The target is a bacterial DUF3806 domain-containing protein.

Target sequence: MDDQEVKNKIQQMADEAVKRASDNAINLDYTNESVTTVEAILIEMFGDAQDLELTEENYIHMSEVWGAYLGETLIRNLTRGYWDFDEERKAYVVRLNDLSVYFPTEVYQVLKSGLVENVIDLYIDVYNQHSPVPIQL

Starting minibinder sequence: GMSDKEKLLISKYNEMKKKLKELLKGKDLKAGLKEFKEEFMKNFRAVRKNPEVTKKDIVEFAEEVLKLAYILKEALKKQ

This is the structural model for those sequences.
């Protein structure tokens, strides 16, 4: 995929996260604080997945939607980094200096395992490595 | 006053606060964090069973409890 196609796909998926939250009267605003709200949403989504027979396609789509929101939130708050598509891994990735952060992949693993805090811990660790002011959540 | 669902949500949140205070006094904060998460999942399931509790209510409950978990995680990092 070219750079403009990646940016367009990411924006669509991140905005879908905002719309899905809004459909449940939850406001997502691309702030660092909203990351805690996303963690709570993912816990509820894991609970729903235990009660429902989700397809592999459903897991992938949800992981990309919420992973896009988290990575886009990171980029906006750091004012650094960019989206890429890793052709070998078939995954959207945030490139930040020499670091590559696979938020959709991490969300996918968390939705399967229920260890939701792993993606939020990843977000906090990456943010704090690149900001002089640590996040308090 | 408060509705029955609001009383439930507040009651379960207060249980988690009490659990946090107990675990912060413990000698093994890593095991404490695991125990906190298990207790959270039990209370989370109990809240979700109430038909008057909306998805927004559930998410807000989870959000507030996760903030308590962060306190325990930070204490663990300082050991």
């Amino acid at each position: 995929m070219d750079d403009q196609e990646v940016k367009n796909k990411i924006q669509q998926m991140a905005d879908e996260a905002v719309k899905r939250a809004s459909d449940n009267a939850i406001n997502l605003d691309y702030t660092n604080e909203s990351v805690t709200t996303v963690e709570a949403i993912l816990i509820e989504m894991f609970g729903d997945a235990q009660d429902l027979e989700l397809t592999e396609e459903n897991y992938i789509h949800m992981s990309e939607v919420w992973g896009a929101y988290l990575g886009e939130t990171l980029i906006r708050n750091l004012t650094r980094g960019y989206w890429d598509f890793d052709e070998e891994r078939k995954a959207y990735v945030v490139r930040l200096n020499d670091l590559s952060v696979y938020f959709p992949t991490e969300v996918y693993q968390v939705l399967k395992s229920g260890l939701v805090e792993n993606v939020i811990d990843l977000y906090i660790d990456v943010y704090n490595q690149h900001s002089p002011v640590p996040i308090q959540l | 006053g408060m509705s029955d669902k609001e009383k439930l949500l507040i009651s379960k949140y207060n249980e988690m606060k009490k659990k946090l205070k107990e675990l912060l006094k413990g000698k093994d904060l890593k095991a404490g964090l695991k125990e906190f998460k298990e207790e959270f999942m039990k209370n989370f399931r109990a809240v979700r069973k109430n038909p008057e509790v909306t998805k927004k209510d559930i998410v807000e409950f989870a959000e507030e409890v996760l903030k308590l978990a962060y306190i325990l995680k930070e204490a663990l990092k300082k050991q």

All structures and binding effects described here are predicted by computation and have not been measured in the laboratory.

The first candidate carries E74I in binder helix 3 and is a better predicted binder than the starting design. E74 has no stable contact with the target, whereas I74 grazes target Q136. Binder L66 also reaches target I120, while binder K37 loses its packing against target E117. Removing a charge near the acidic target may help, although the new contacts are modest. This candidate becomes the running best.

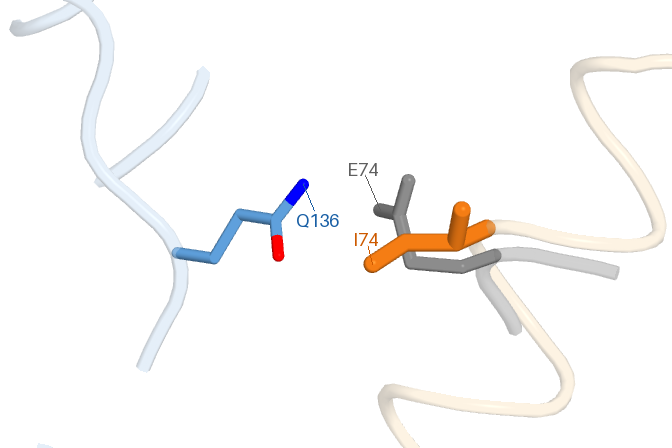
E74I is shown near target Q136, with the old side chain in gray, the new one in orange and the target in blue. These views use one predicted model apiece and draw its polar contacts as dashes; only those that persist from model to model count as bonds in the text.

K56L/V59D, in helix 3, underperforms the running best in silico by a wide margin, and no reliable complex is predicted. K56 had hydrogen-bonded to the backbone of target A25, and V59 had rested among target I26, A40, I41 and E44. Aspartate at 59 would bury a charge in a largely nonpolar site beside a glutamate. That is the likelier cause, but the mutations are not separated.

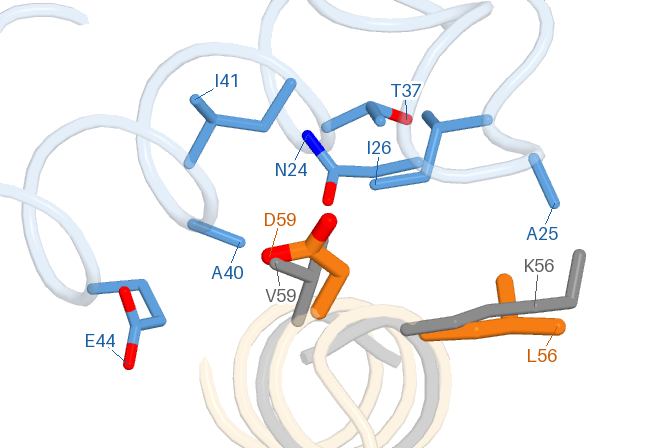
K56L/V59D is overlaid on the earlier pose, with target N24, A25, I26, T37, A40, I41 and E44.

F40G/R48M/K77E is a much poorer predicted binder, with no dependable placement on the target. In helix 2, glycine removes the ring that lay against target I43 and may loosen the helix, while methionine cannot keep the salt bridges from R48 to target E44 and D48. K77, in helix 3, had no lasting contact. The loss cannot be assigned to one mutation.

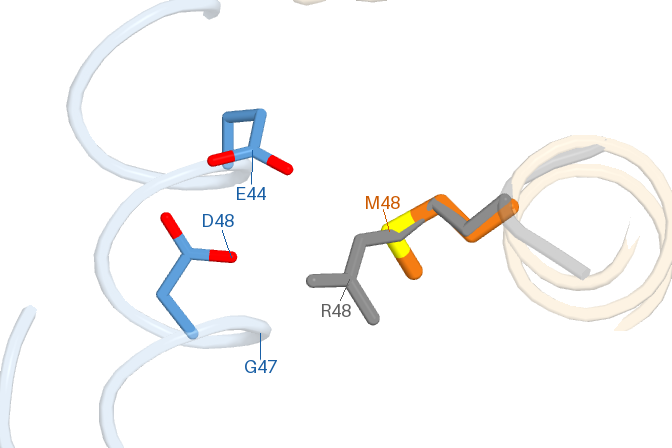
R48M is overlaid on the earlier pose beside target E44, G47 and D48.

The helix 3 pair E63D/Y70E also underperforms severely in silico and yields no trustworthy pose. E63 had touched target T36 and hydrogen-bonded to T37, and Y70 had lain against target I124 and Q136. The shorter aspartate may suit the threonines poorly, and glutamate at 70 puts a charge beside a nonpolar side chain. Either could contribute.

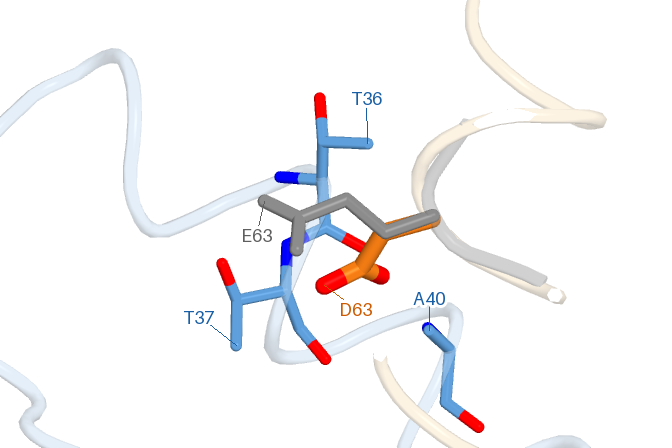
E63D is overlaid on the earlier pose near target T36, T37 and A40.

E63V gives a better predicted binder and becomes the running best. Valine gives up the hydrogen bond to target T37 but stays against both T36 and T37, suggesting that nonpolar contact with the threonines is worth more than a charged hydrogen-bond partner. Binder Y70 gains contact with target L137. The improvement comes despite binder K55 and V59 losing their packing with target E44, and L66 losing I120.

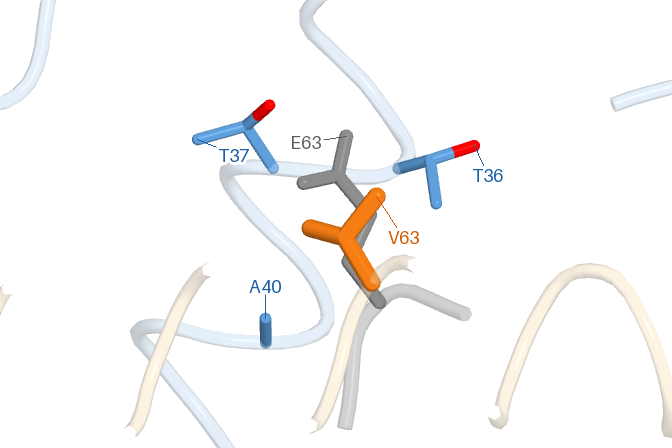
E63V is shown with target T36, T37 and A40.

With R48K/I58L/V63I, predicted binding is essentially unchanged, and the mutations are not retained. K48 preserves the salt bridges to target E44 and D48 and adds a hydrogen bond to the E44 backbone. In helix 3, L58 meets E44 more fully than isoleucine did, while I63 keeps target T37 but not T36. Binder K73 loses its salt bridge to target D121. These conservative changes appear either tolerated or mutually offsetting.

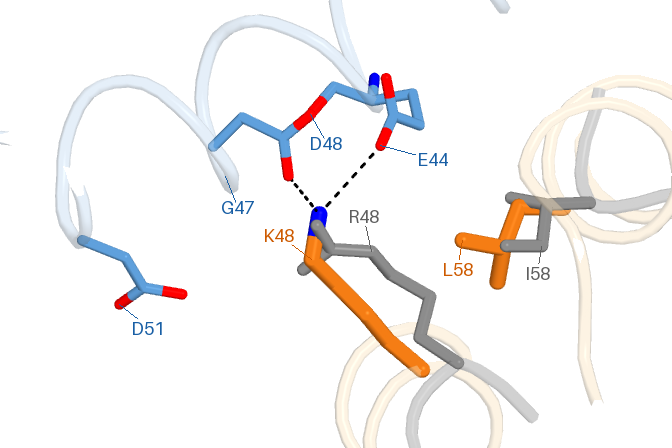
R48K and I58L are shown with target E44, G47, D48 and D51.

L66M, in the middle of helix 3, makes a much poorer predicted binder. Leucine spans target T36, E39, A40 and I43, and methionine keeps all but I43. A flexible, unbranched chain may fill this site less well, although the contact change looks small for so large a drop.

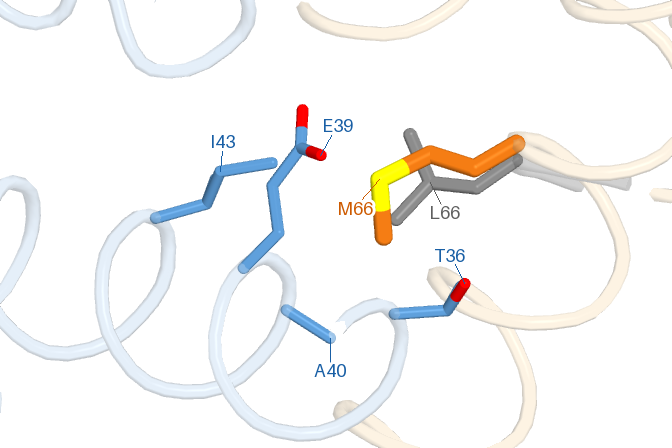
L66M is shown with target T36, E39, A40 and I43.

L66F underperforms the running best in silico, though less severely. The ring retains target E39, A40 and I43 but loses T36. Binder V63 also parts from target T37 and K73 from D121, while binder R48 gains a salt bridge to target D51. The larger side chain may disturb the seating of helix 3.

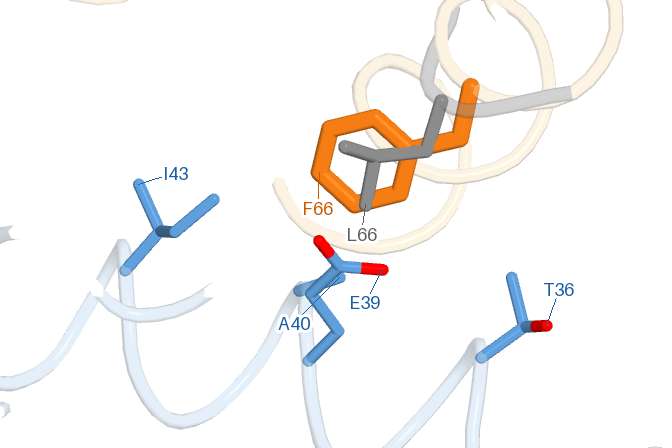
L66F is shown against target T36, E39, A40 and I43.

The L66Q candidate is a far poorer predicted binder, and the model cannot place it reliably. Glutamine would bring a polar amide against target A40 and I43. Together, the substitutions suggest that position 66 needs both the hydrophobicity and the shape of leucine, which stays.

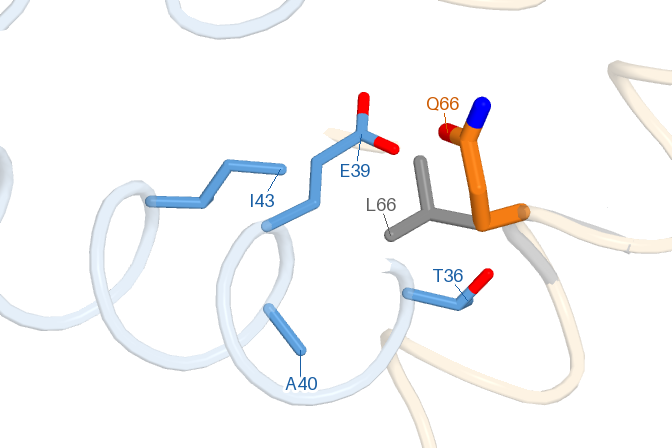
L66Q is overlaid on the earlier pose, with target T36, E39, A40 and I43.

K73E, further along helix 3, underperforms heavily in silico. The salt bridge to target D121 gives way to a close approach of like charges, and binder K37 loses its salt bridge to target E117. Repulsion from this acidic patch is a plausible cause, and the lysine is kept.

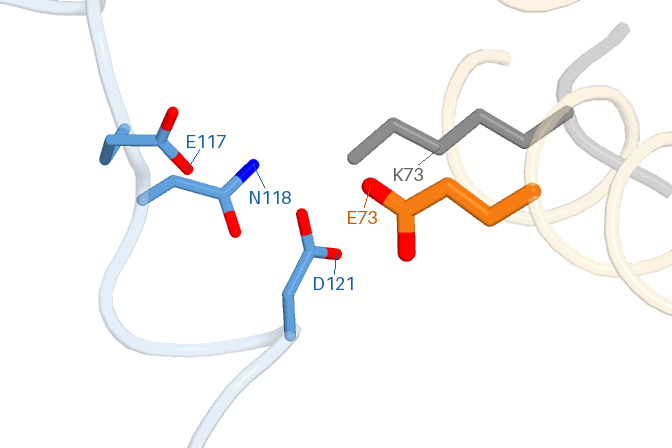
K73E is shown with target E117, N118 and D121.

A69K outperforms the running best in silico and replaces it. Alanine at this helix 3 position makes no stable contact, whereas lysine reaches target E39 and E117 and forms salt bridges with both. The gain probably comes from placing a positive charge between these carboxylates.

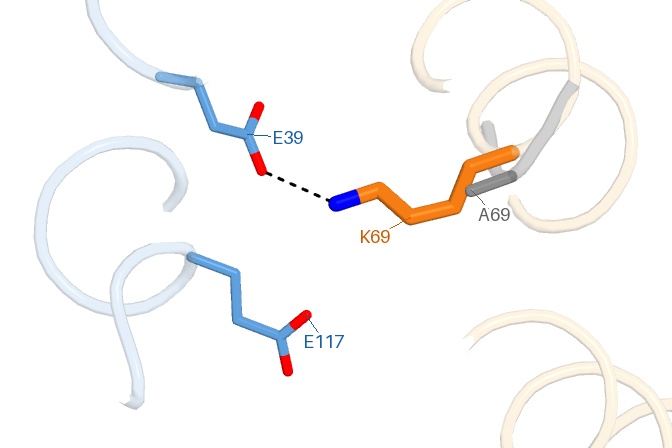
A69K is shown with target E39 and E117.

M41Y, in helix 2, produces a much poorer predicted binder. Methionine sits against target I43, but tyrosine only brushes I43 and G114. A rigid ring seems unable to reproduce the fit of the flexible chain, so M41 remains.

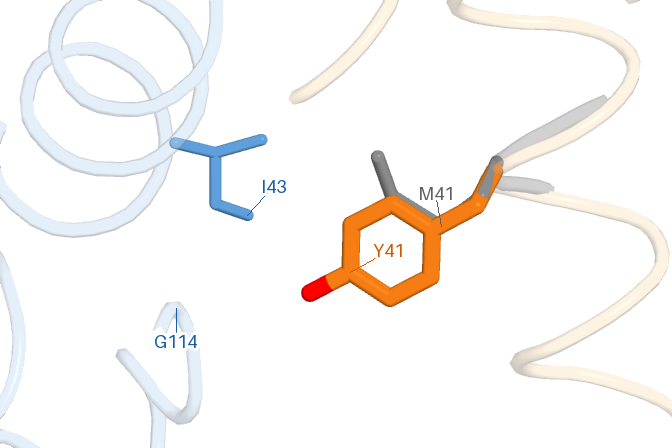
M41Y is shown near target I43 and G114.

The K56I candidate underperforms in silico and is set aside. Isoleucine touches target A25 as lysine did, but neighboring binder K55 loses contact with target N24. Lysine may better suit this edge of the interface beside a target loop, although the contacts explain the decline only in part.

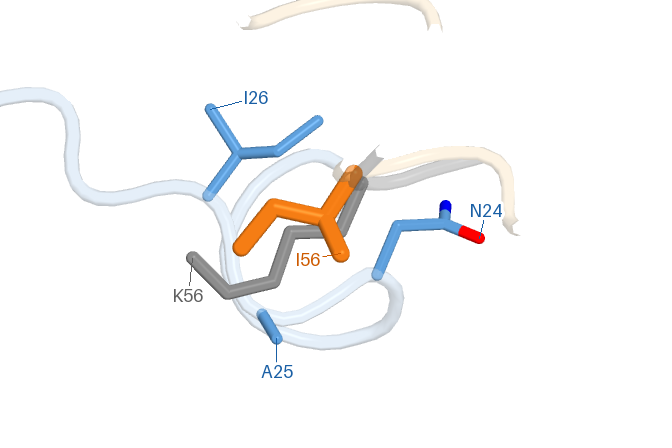
K56I is shown with target N24, A25 and I26.

M41H/R48H/K69Y is a far poorer predicted binder than the running best. H41 leaves target I43 and only skims L115. H48 hydrogen-bonds to target D48 but lacks arginine's salt bridges to E44 and D48, and Y69 trades the bridges to target E39 and E117 for a faint contact with N118. Binder Y70 also loses its hydrogen bond to E39 and its contact with target L137. The lost charge pairing and nonpolar contact probably both matter, but their shares are unresolved.

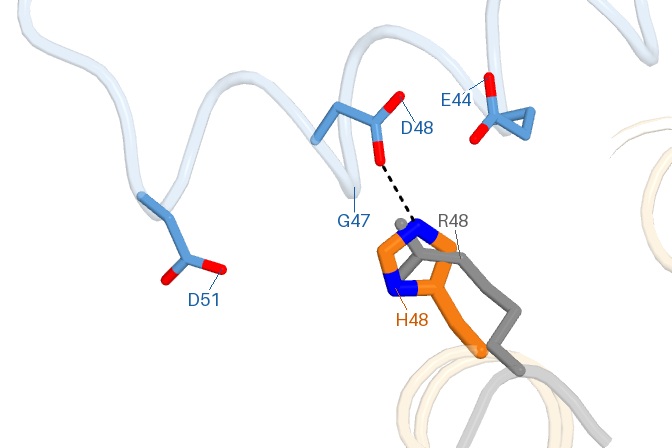
R48H is shown with target E44, G47, D48 and D51.

R45E/Y70Q outperforms in silico and becomes the running best. Position 45, in helix 2, has no persistent target contact with either residue. Q70 gives up tyrosine's hydrogen bond to target E39 but lies against Q136 and L137, and binder K73 gains a hydrogen bond to the L137 backbone. Meanwhile, binder R48 loses its salt bridge to target E44, and V63 loses T36. A closer fit to the target's C-terminus may explain the gain, though R45E could contribute indirectly.

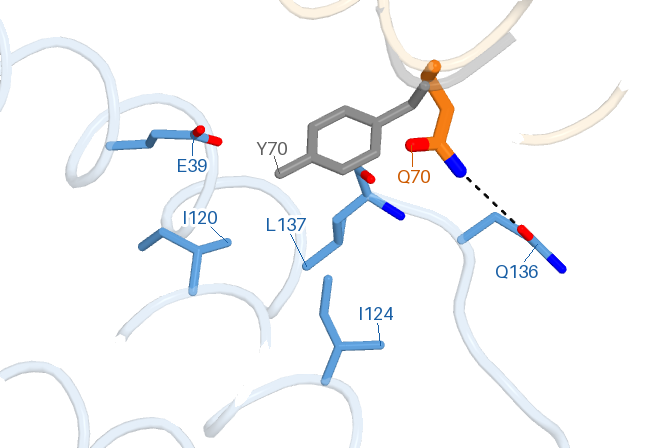
Y70Q is shown with target E39, I120, I124, Q136 and L137.

K30E performs about as well as the running best in silico and is not adopted. Neither residue at this helix 2 position engages the target, which is consistent with a charge reversal having little effect.

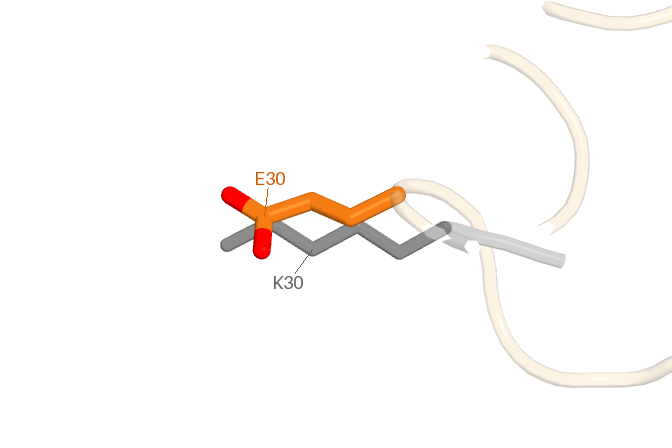
K30E is shown with no target residue close enough to draw.

I58F/K73M likewise leaves predicted binding about level, and the running best stands. F58 adds target I43 to its contact with E44, while M73 loses lysine's salt bridge to target E117 and its hydrogen bond to L137. Elsewhere, binder V59 and V63 gain packing, but F40 and F44 lose some, and binder K55 loses its bridge to target D48. Gains and losses may cancel. The tolerance of methionine here suggests that K73E suffers from its negative charge more than from the absence of lysine.

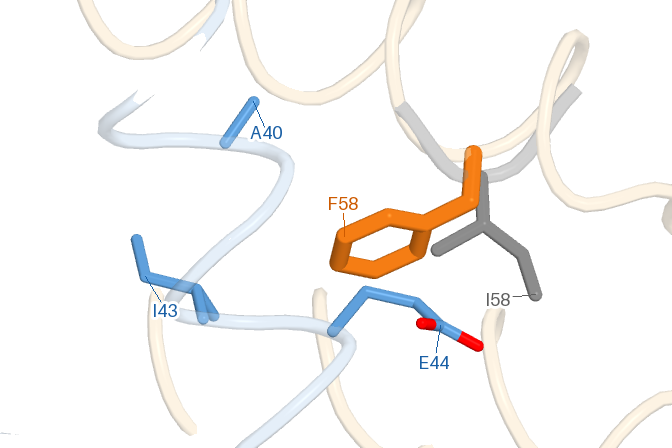
I58F is shown with target A40, I43 and E44.

D4E/F44V/N50Y is a better predicted binder and is carried forward. Position 4 in helix 1 and position 50 in a loop make no stable target contact before or after. In helix 2, V44 keeps target I43 but releases E44, while binder V59 gains contact with target A40 and E44. The smaller side chain may let helix 3 settle closer, although no candidate isolates F44V.

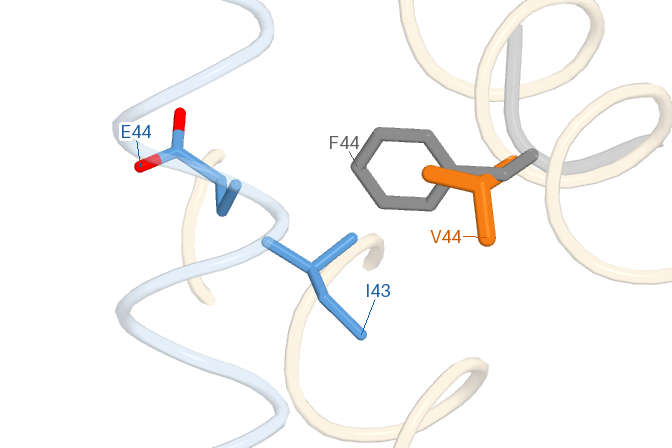
F44V is shown with target I43 and E44.

This design is the overall best. It carries D4E/F44V/R45E/N50Y/E63V/A69K/Y70Q/E74I, has a confidently modelled interface and is a far better predicted binder than the starting design.

Final sequence: GMSEKEKLLISKYNEMKKKLKELLKGKDLKAGLKEFKEEFMKNVEAVRKYPEVTKKDIVEFAVEVLKLKQILKIALKKQ

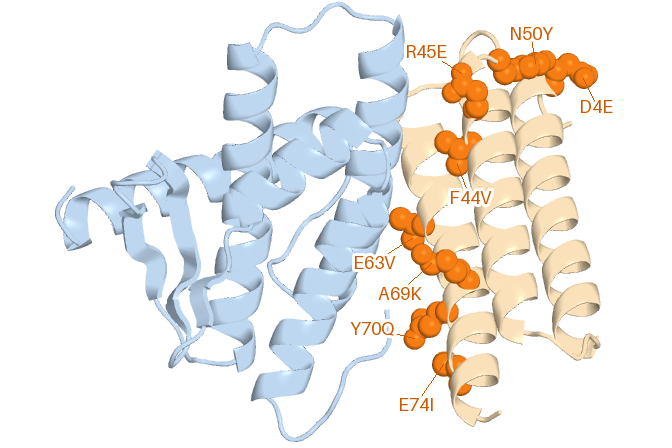
The final complex is shown with the target in pale blue, the binder in pale orange and the side chains that differ from the start as orange spheres.

For this target, the predictions favor a nonpolar core flanked by positive charges. On binder helix 3, V59, A62, V63 and L66 cover the target surface formed by I26, T36, T37, A40 and I41. Leucine is preferred at 66 over methionine, phenylalanine and glutamine, and valine at 63 over glutamate. From helix 2, F40, M41 and V44 gather around target I43, with methionine favored over tyrosine at 41.

Around this core, the favored design pairs binder K69 with target E39 and E117, binder K37 with E117, and binder R48 and K55 with the acidic patch at target D48 and D51. Lysine appears acceptable at 48 and is preferred to isoleucine at 56. Binder Q70 and K73 hydrogen-bond to the target's C-terminal backbone, and isoleucine is favored over glutamate at nearby position 74. The predictions argue against a negative charge at 73 and, less directly because the evidence comes from combined mutations, against acidic residues at 59 and 70 or uncharged replacements at 48.